Interviewer: The target here is the IIA subunit of a bacterial glucose transporter, from Eubacteriales, and the binder is a nanobody. The target's sequence is: MGLFDKFIKITKEIPTQEVLTAYAEGELISIKNVNDPTFAEEILGRGVAIKPSKGELYAPVDGTVAMLFDTLHAIALTTEMGQEILLHIGIDTVELKGKYFSANVKVGQKVKAGELMIRFENEIIQELGFDLVIPMIVTNKEKFSSFQLEDPHTVKIGEKVMVVSK
The nanobody starts as: QVQLQESGGGLVQAGGSLRLSCTYSGQTGNILSLGWFRQAPGKERETVATILGFGDSTQYADAVKGRFTISRDNAKDTVYLEMNSLKPEDTAVYYCASRDLGPNMSEYDNWGQGTQVTVSS

Computed backbone of the complex, before any changes:
């Protein structure tokens, strides 16, 4: 049955649907409630946001690290289905210049859903007055036919938050 | 700071083709997107085409769709604009610009000096 398994593997190399899971523990909210028009008006693409309860950012889907921004407050992934995903930790947190963030991954690294990518000092950053909401944006939304977004609720790592279909 | 330098402008006959290049340097590790913009005399500057700093997502103005192609080569720190089927209305100074993740990430903050494109009828 190795030949049959090989044929099955070949037919599954290009998925038509990918499930994106909670990339932070906390409160899932609508992207439209993010206090930054660039995200809320979907200028960068379709997505959701999480208000994190912990300073840990996890991969929402299997993929490859396409970009790790120098200030470490944002990371971009590409997926097997061709999604281009931006995860942005907090609002205006570029101003921290990488302070209070540490990366667990590198550009070009393959990641699995649920793999830790970035740690950040959640409590310190909030005490400094920053909003720590984390938008997750599919920046190439025009390549996909449907986006199924979960309604706001409390989430744990691994819970479905969005499904994207070709 | 991101520094941007355009090249490849010139005089071309209507129906002709031209390739613009833009090299970027400096603190490029927060570039979210790059773009080509143009300004004709007496007119406001307008978007021509944009491309994300990661992946392959592109956007085009309606007036150039199907004629112009933006592309990026991150190994060479260069973004290109291939311009085909040029019209006299494409005559303008063409600017390369970048947008960083930051407080003003809805705006392009880093601009090149521009390169003149003149399309004769």
């Amino acid at each position: 049955m190795g030949l049959f398994d090989k044929f099955i593997k070949i037919t599954k190399e290009i998925p038509t649907q990918e499930v994106l899971t909670a990339y932070a523990e906390g409160e899932l909210i609508s992207i439209k409630n993010v206090n930054d028009p660039t995200f809320a008006e979907e200028i960068l693409g379709r997505g959701v946001a999480i208000k994190p309860s912990k300073g840990e950012l996890y991969a929402p889907v299997d993929g490859t690290v396409a970009m790790l921004f120098d200030t470490l407050h944002a990371i971009a992934l590409t997926t097997e289905m061709g999604q281009e995903i931006l995860l942005h930790i907090g609002i205006d947190t570029v101003e921290l210049k990488g302070k209070y963030f540490s990366a667990n991954v590198k550009v070009g690294q393959k990641v699995k859903a649920g793999e830790l990518m970035i740690r950040f000092e959640n409590e310190i950053i909030q005490e400094l007055g920053f909003d720590l909401v984390i938008p997750m944006i599919v920046t190439n939304k025009e390549k996909f036919s449907s986006f199924q977004l979960e309604d706001p609720h409390t989430v744990k790592i691994g819970e479905k938050v969005m499904v994207v279909s070709k | 700071q991101v520094q941007l330098q355009e090249s490849g402008g010139g005089l071309v006959q209507a129906g002709g083709s031209l390739r613009l290049s833009c090299t970027y340097s400096g603190q490029t590790g927060n570039i979210l997107s790059l773009g080509w913009f143009r300004q004709a005399p007496g007119k406001e500057r307008e978007t021509v085409a944009t491309i994300l700093g990661f992946g392959d997502s592109t956007q085009y103005a309606d007036a150039v769709k199907g004629r112009f192609t933006i592309s990026r080569d991150n190994a060479k720190d260069t973004v290109y604009l291939e311009m085909n089927s040029l019209k006299p209305e494409d005559t303008a100074v063409y600017y390369c610009a970048s947008r960083d993740l930051g407080p003003n990430m809805s705006e392009y903050d880093n601009w090149g000096q521009g390169t003149q494109v003149t399309v004769s009828s």
What kind of protein is the target, and what does the binding site look like?

Designer: It is a component of the sugar phosphotransferase system, which passes phosphate along as bacteria import sugar. The site mixes oily and acidic ground. On the target, M67, F69, A76 and V94 offer apolar surface, with F39 and L44 nearby. Around them sit the acids D70, E84, E95 and E142, the polar T71, T139 and N140, and two histidines, H73 and H88. Nothing here comes from a binding experiment: the structures and the effects of every substitution are computed predictions. Residues are numbered straight along each chain, not by an antibody scheme.

Interviewer: How does the starting nanobody meet that site?

Designer: In CDR1, binder G29 shares a backbone-to-backbone hydrogen bond with target D70, and N30 bonds to D70 and T71. In CDR2, F54 lies against M67, F69 and A76, while S57 bonds to E84. In CDR3, L101 covers F69, H73 and H88, P103 meets V94, and M105 meets T38 and F39.

Interviewer: The first design carries G29N in CDR1, G55Y in CDR2, and L101I and M105H in CDR3. What happens?

Designer: The modelled interface deteriorates severely, so the start remains the best design so far. The binder can no longer be placed with confidence, which leaves no new contacts to read. Before, G29 bonds to D70, G55 only skirts E84, and L101 and M105 cover apolar surface. Histidine is more polar than methionine and may suit F39 less well, but four substitutions arrive together and none can be singled out.

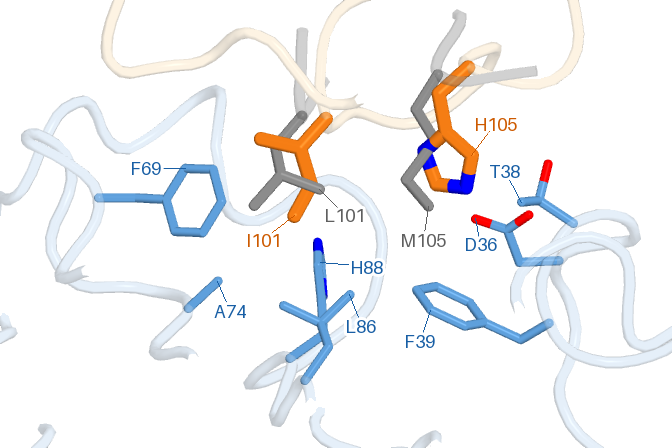
Close-up of L101I and M105H near target residues F39, F69 and H88, with the old side chains gray, the new ones orange and the target blue. Only one of the repeated predictions is pictured each time, with dashes for its possible hydrogen bonds; the text goes by what most predictions agree on, which may be fewer bonds.

Interviewer: Next, from the same start, G29D and L101E. Both put an acid on the binder.

Designer: Together they are predicted to be highly damaging, and the start is kept. Again no reliable placement emerges. L101 was resting on F69, H73 and H88, and G29 was bonded to D70. A likely reason is charge: one new acid arrives beside the acidic D70, and the other replaces an oily side chain against F69.

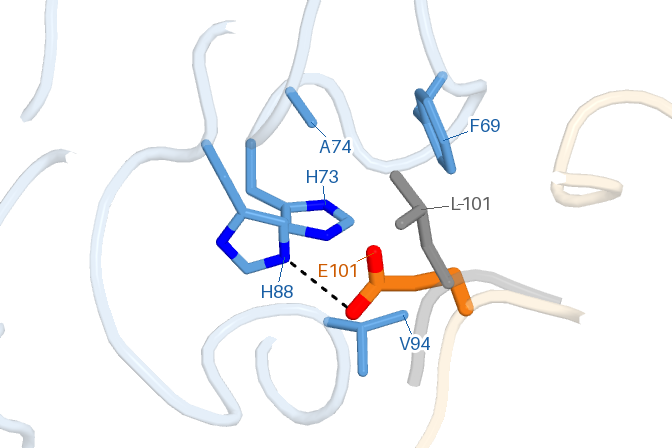
Close-up of L101E beside target residues F69, H73, H88 and V94.

Interviewer: G29N returns, this time with G55N. Neither adds a charge. Does that help?

Designer: No, the loss is large once more, and the start stands. The model finds no dependable position for the binder. Both sites lose a glycine, at D70 and near E84, so added side-chain bulk may be the trouble. The pair doesn't show which glycine matters more.

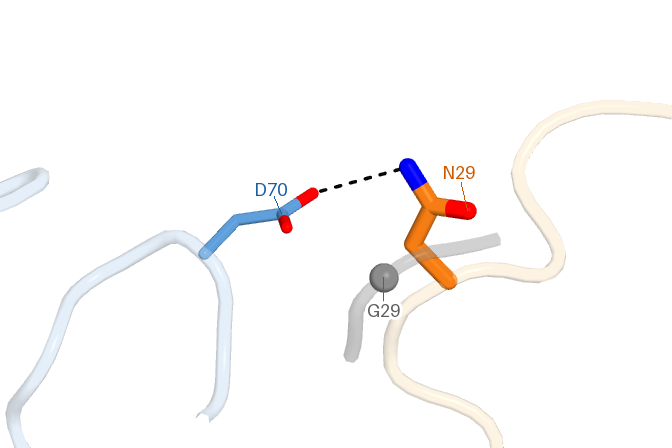
Close-up of G29N next to target residue D70.

Interviewer: Now two CDR3 substitutions, L101V and P103K.

Designer: The modelled interface improves, and this becomes the best design so far, with V101 and K103 carried forward. V101 keeps its contact with F69 but gives up H73 and H88. P103 had touched V94; K103 instead lies along E95 and forms a salt bridge with it. M105 also gains H88, while N30 loses its packing on F69. Opposite charges at K103 and E95 probably help, though the two substitutions are not separated here.

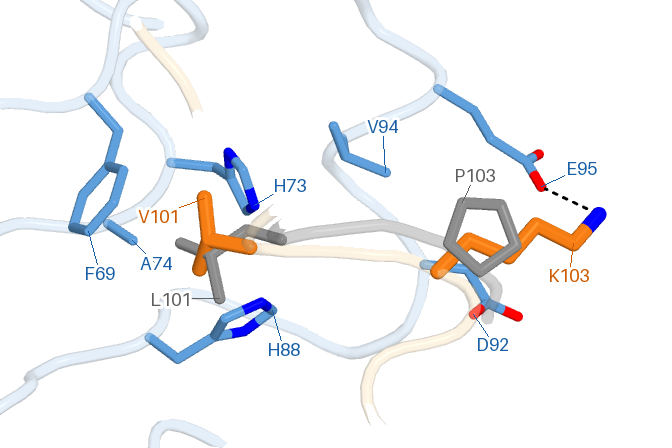
Close-up of L101V and P103K with target residues F69, H73, H88, V94 and E95.

Interviewer: Staying in CDR3, what do N104D and Y108F do?

Designer: They are predicted to be tolerated, with essentially no change, and the best design so far isn't replaced. Neither position holds a steady contact with the target before or after, which fits so quiet a result.

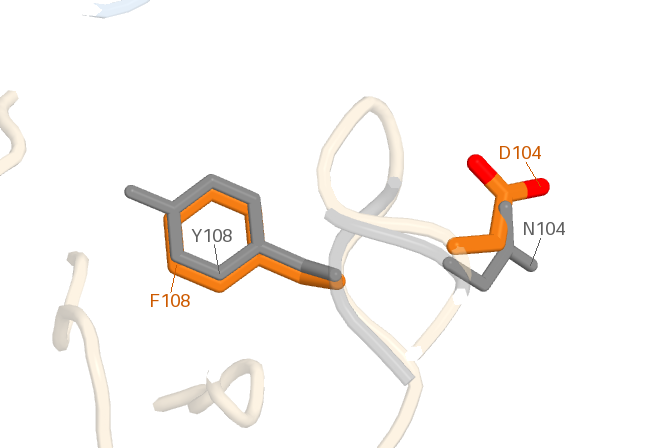
Close-up of N104D and Y108F, with no target residue near enough to be drawn.

Interviewer: G29K and S106G come next. The lysine would face D70, an acid.

Designer: Even so, the pair is predicted to be severely damaging, and it is dropped. K29 does lie against D70, but the backbone hydrogen bond that G29 made there is gone. G106 gains a backbone hydrogen bond to T38, yet F54 loses E84 and M105 loses H88. Opposite charge at position 29 does not appear to make up for what disappears.

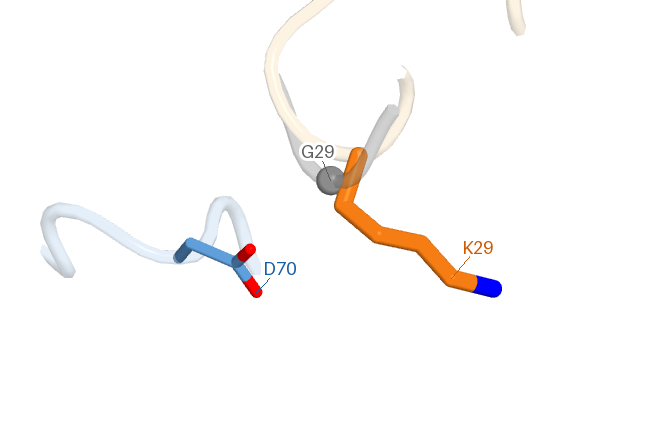
Close-up of G29K beside target residue D70.

Interviewer: Then F54V in CDR2 with K103R in CDR3. Both look like modest swaps.

Designer: The modelled interface deteriorates clearly, though less drastically than in the worst cases, and F54 and K103 stay. V54 still reaches M67 and E84 and picks up A66 and T78, but it loses F69 and A76. R103 keeps the positive charge yet loses E95 altogether, lingering only near V94. The missing salt bridge is a plausible cause, with the smaller side chain at 54 as another.

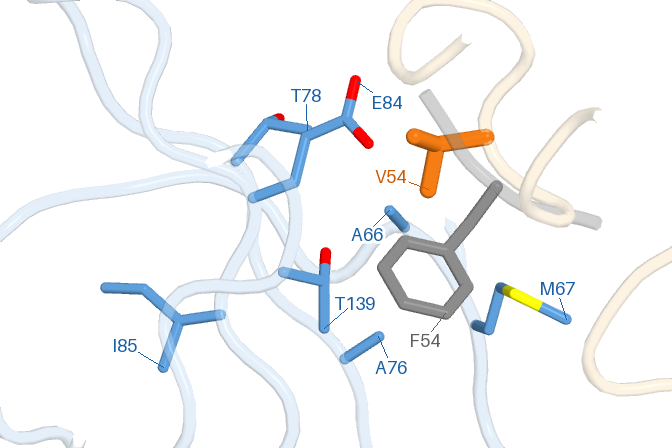
Close-up of F54V among target residues A66, M67, A76, T78 and E84.

Interviewer: What if D56 becomes tyrosine and K103 goes back to proline, so D56Y with K103P?

Designer: That combination is predicted to be damaging, again to a plain degree, and K103 is retained. Y56 keeps the backbone hydrogen bond to E84 and removes an acid that sat close to that glutamate. P103 returns to V94, giving up the salt bridge with E95. V101 gains H73, but L52 loses T139 and F54 loses F69. Losing the charge pairing at E95 is the likeliest reason, though D56Y may contribute.

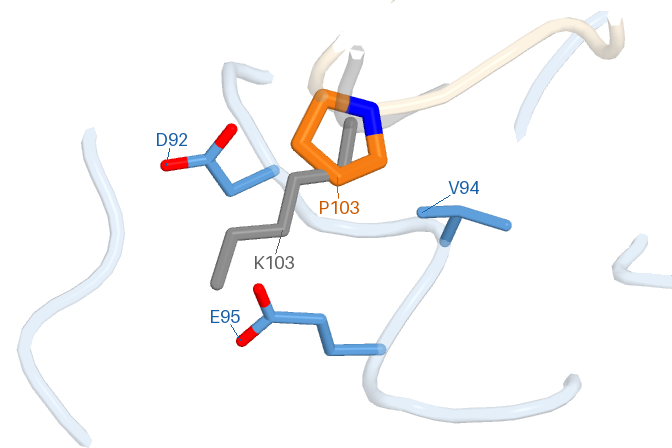
Close-up of K103P near target residues D92, V94 and E95.

Interviewer: Four at once now: N30S, G55Y, V101A and G102E.

Designer: A large predicted loss, so none is adopted. The computed complex is too uncertain to give new contacts. N30 had been bonded to D70 and T71, V101 rested on F69, and G102 lay loosely by H73, H88 and V94. Alanine is smaller than valine and would probably cover F69 less well, but that is one possibility among four.

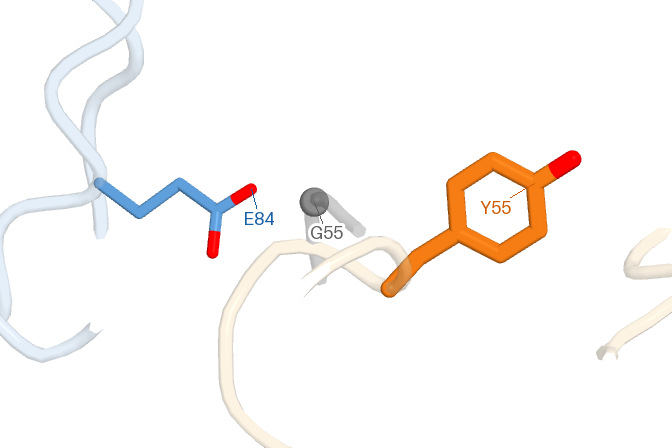
Close-up of G55Y near target residue E84, with the variant laid onto the earlier design's pose.

Interviewer: Another set of four: N30Y, S57A, G102K and S106F.

Designer: The modelled interface deteriorates badly here too, and the best design so far is unchanged. No trustworthy arrangement is left to inspect. The clearest chemical loss is at S57, whose side chain hydrogen-bonds to E84; alanine has no polar group to do the same. How much that weighs against the other three can't be told.

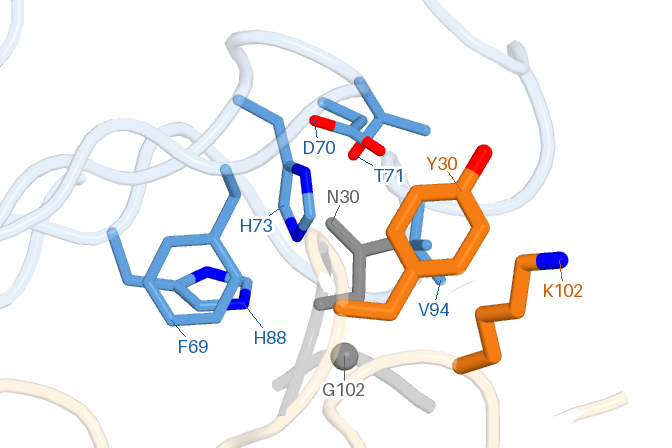
Close-up of N30Y and G102K near target residues F69, D70, T71, H73 and V94.

Interviewer: Mostly CDR2 this time: L52S, D56P and Q59R, plus E107R in CDR3.

Designer: This set is predicted to be advantageous, and all four substitutions move into the best design so far. S52 trades packing on T139 for a hydrogen bond to E84. P56 barely meets E84, losing a backbone hydrogen bond but also the nearby like charge. R59, where Q59 had only brushed E142, forms a salt bridge with that acid and bonds to the backbone of T139. S57 adds a bond to N140. R107 touches nothing. There are costs: N30 loses a bond to T71's backbone, L32 its packing on L44, and F54 its contact with F69. R59's charge matching E142 is a likely contributor, not a proven one.

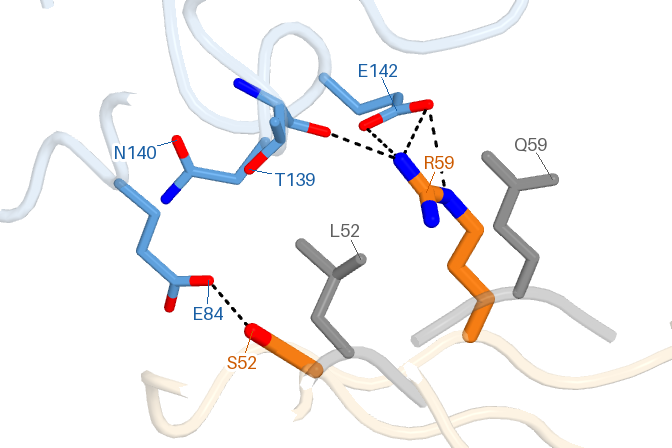
Close-up of Q59R and L52S with target residues E84, T139, N140 and E142.

Interviewer: G53L and G102A each replace a glycine with something oily. What follows?

Designer: A severe predicted loss, so both glycines remain. L53 does pack on M67, and V101 gains H73. Against that, A102 stays near V94 only, no longer close to H73 or H88, and R59 loses its bond to T139's backbone. These changes look too small to account for so large a drop, so the cause stays open.

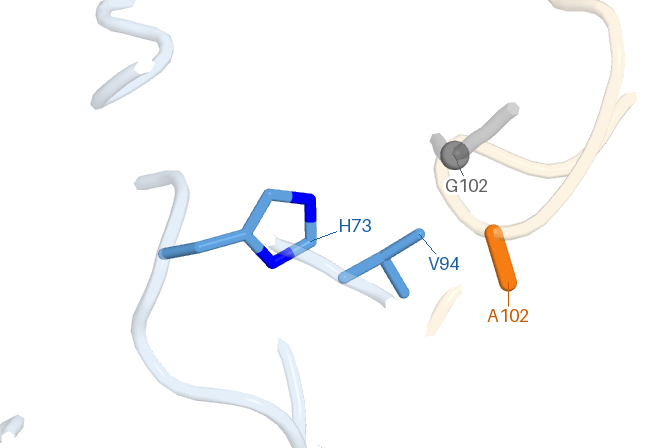
Close-up of G102A near target residues H73 and V94.

Interviewer: And T28V, I31T, G102F and S106T?

Designer: They are predicted to be highly damaging together, and the best design so far holds. The binder shifts on the target. F102 packs on T71 and V94, and T106 keeps I43 and adds T38, but V28 loses its slight contact with M67 and T31 its slight contact with F69. More importantly, G29's backbone bond to D70 and N30's bond to T71 vanish. A bulky aromatic in place of G102 may push the binder out of position.

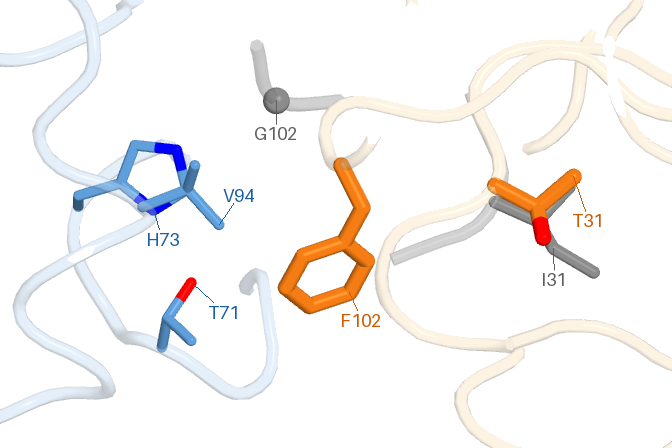
Close-up of G102F and I31T near target residues T71, H73 and V94.

Interviewer: Position 102 takes another aromatic in the next design: P56R, R99T, V101I and G102Y.

Designer: The modelled interface deteriorates heavily, and nothing is carried forward. This time the binder's placement is itself in doubt. V101 had been on F69, while P56, R99 and G102 made only light contact, with E84, L44 and the H73, H88 and V94 area respectively. Tyrosine's size at a glycine position is again a reasonable suspect, but not an isolated one.

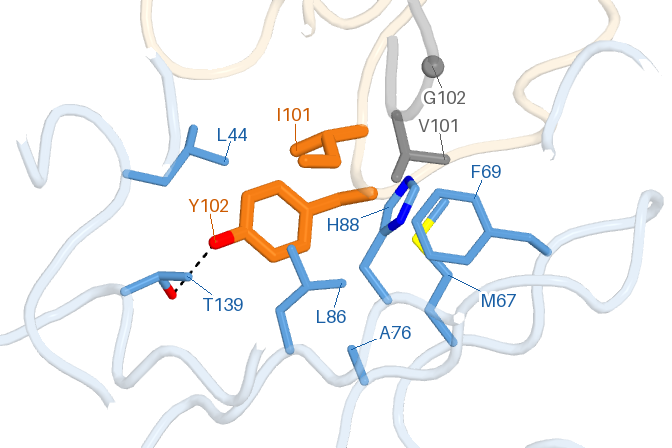
Close-up of V101I and G102Y near target residues L44, M67, F69, H88 and T139.

Interviewer: T28I, F54P, S57P and K103R change CDR1, CDR2 and CDR3 together. How do they fare?

Designer: Very poorly by prediction, and the parent design is kept. No settled pose survives. At risk are F54's contacts with A66, M67, A76, E84 and T139, S57's hydrogen bonds to E84 and N140, and K103's salt bridge with E95. Proline lacks the aromatic ring of phenylalanine, so it would probably cover the oily patch less well.

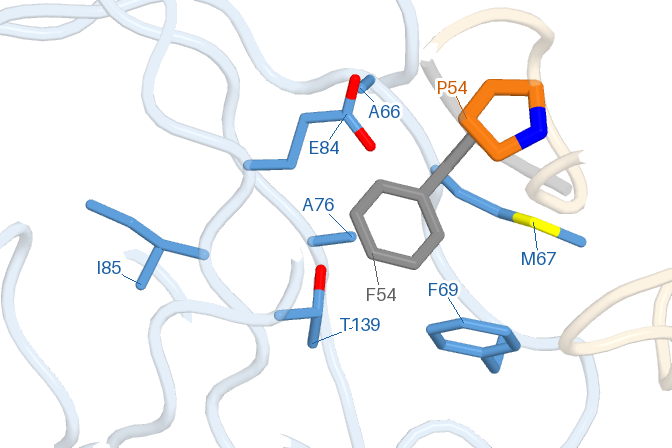
Close-up of F54P among target residues A66, M67, A76, E84 and T139, with the variant laid onto the earlier design's pose.

Interviewer: Next, G29S, L32W, F54G and M105V. One grows and one shrinks to nothing.

Designer: The set is predicted to be severely damaging and is rejected. The model can't settle on a binding arrangement. F54 had its broad CDR2 contact, M105 covered T38, F39, L44 and H88, and L32 only grazed L44, F69 and L86. Glycine has no side chain to replace F54's apolar cover, which may explain part of the loss.

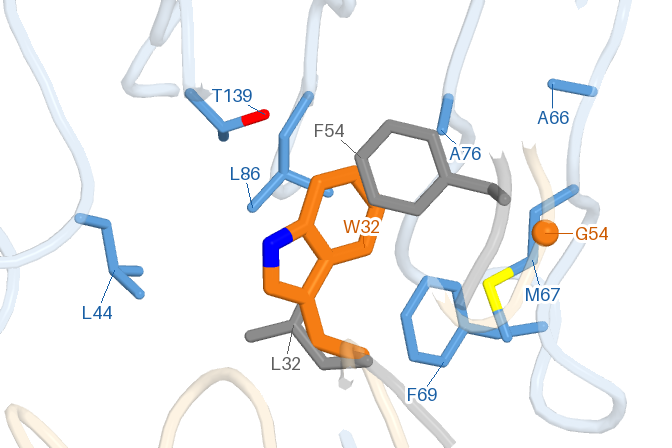
Close-up of F54G and L32W near target residues L44, M67, F69, A76 and T139.

Interviewer: G55K would bring a positive charge near E84, and V101M a longer oily side chain near F69. Does either idea pay off?

Designer: Not in this pairing: the predicted loss is large, and G55 and V101 stay. With the placement unreliable, the contacts can't say why. On charge and polarity alone both substitutions look reasonable, so those simple rules don't explain the result.

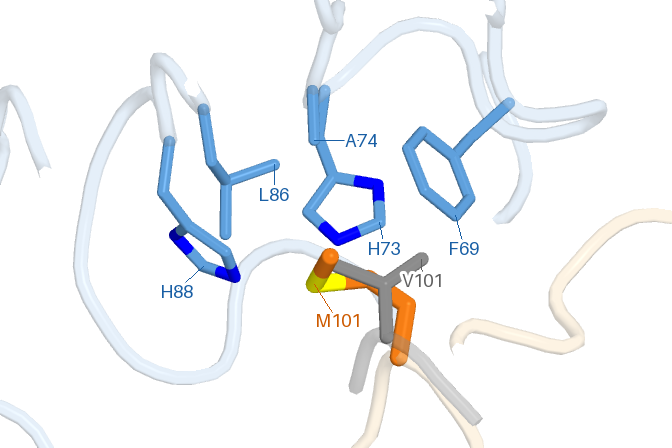
Close-up of V101M near target residues F69, H73, L86 and H88.

Interviewer: And G29S, L32Y, S52A and G53H?

Designer: The modelled interface deteriorates severely, and the best design so far is untouched. No confident contacts remain. G29 had its backbone bond to D70, S52 its hydrogen bond to E84, and L32 and G53 only light contacts. Alanine can't replace the hydrogen bond from serine's side chain, a probable loss, though the other three may matter as much.

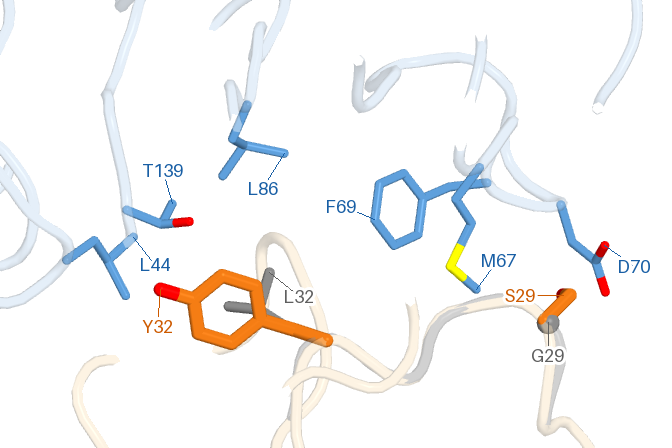
Close-up of L32Y and G29S near target residues L44, F69, D70 and T139, with the variant laid onto the earlier design's pose.

Interviewer: So which design stands as the overall best?

Designer: The one that adds L52S, D56P, Q59R and E107R to L101V and P103K. It is predicted to be far better than the start, with a confidently modelled interface. Its sequence is: QVQLQESGGGLVQAGGSLRLSCTYSGQTGNILSLGWFRQAPGKERETVATISGFGPSTRYADAVKGRFTISRDNAKDTVYLEMNSLKPEDTAVYYCASRDVGKNMSRYDNWGQGTQVTVSS

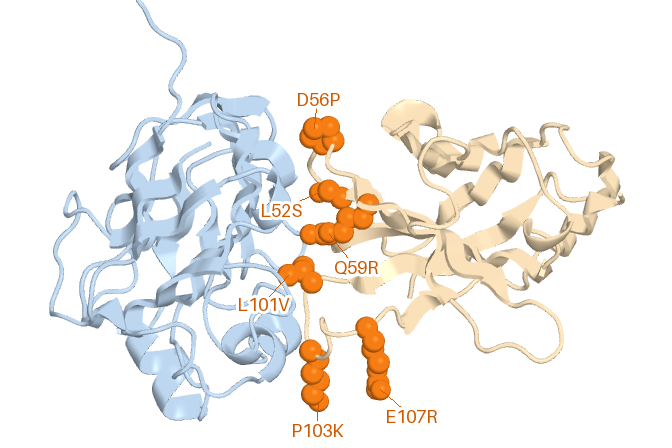
The whole final complex, with the target pale blue, the binder pale orange, and the side chains that differ from the start shown as orange spheres.

Interviewer: What does this target want from a binder?

Designer: The predictions favor oily cover in the middle and positive charge at the acidic edges. F54 should stay a large aromatic over M67 and A76; valine, proline and glycine all appear in weaker designs. V101 suits F69 in the best design, while isoleucine, methionine, alanine and glutamate all occur in failures. M105 supplies apolar contact around F39 and L44.

For charge, K103 pairs with E95 and R59 with E142. Lysine seems preferable at 103, since both arginine and proline accompany losses. Polar side chains suit N30, by D70 and T71, and S52 and S57, by E84.

Glycine looks best kept at 29, 53, 55 and 102. Every replacement tried there sits in a design with a large predicted loss, whether small, bulky or charged. It also seems wise to avoid new acids near D70, E84 or E95. Most of these substitutions were tried in company, so these are leanings, not proofs, and whether the final design really binds remains unknown.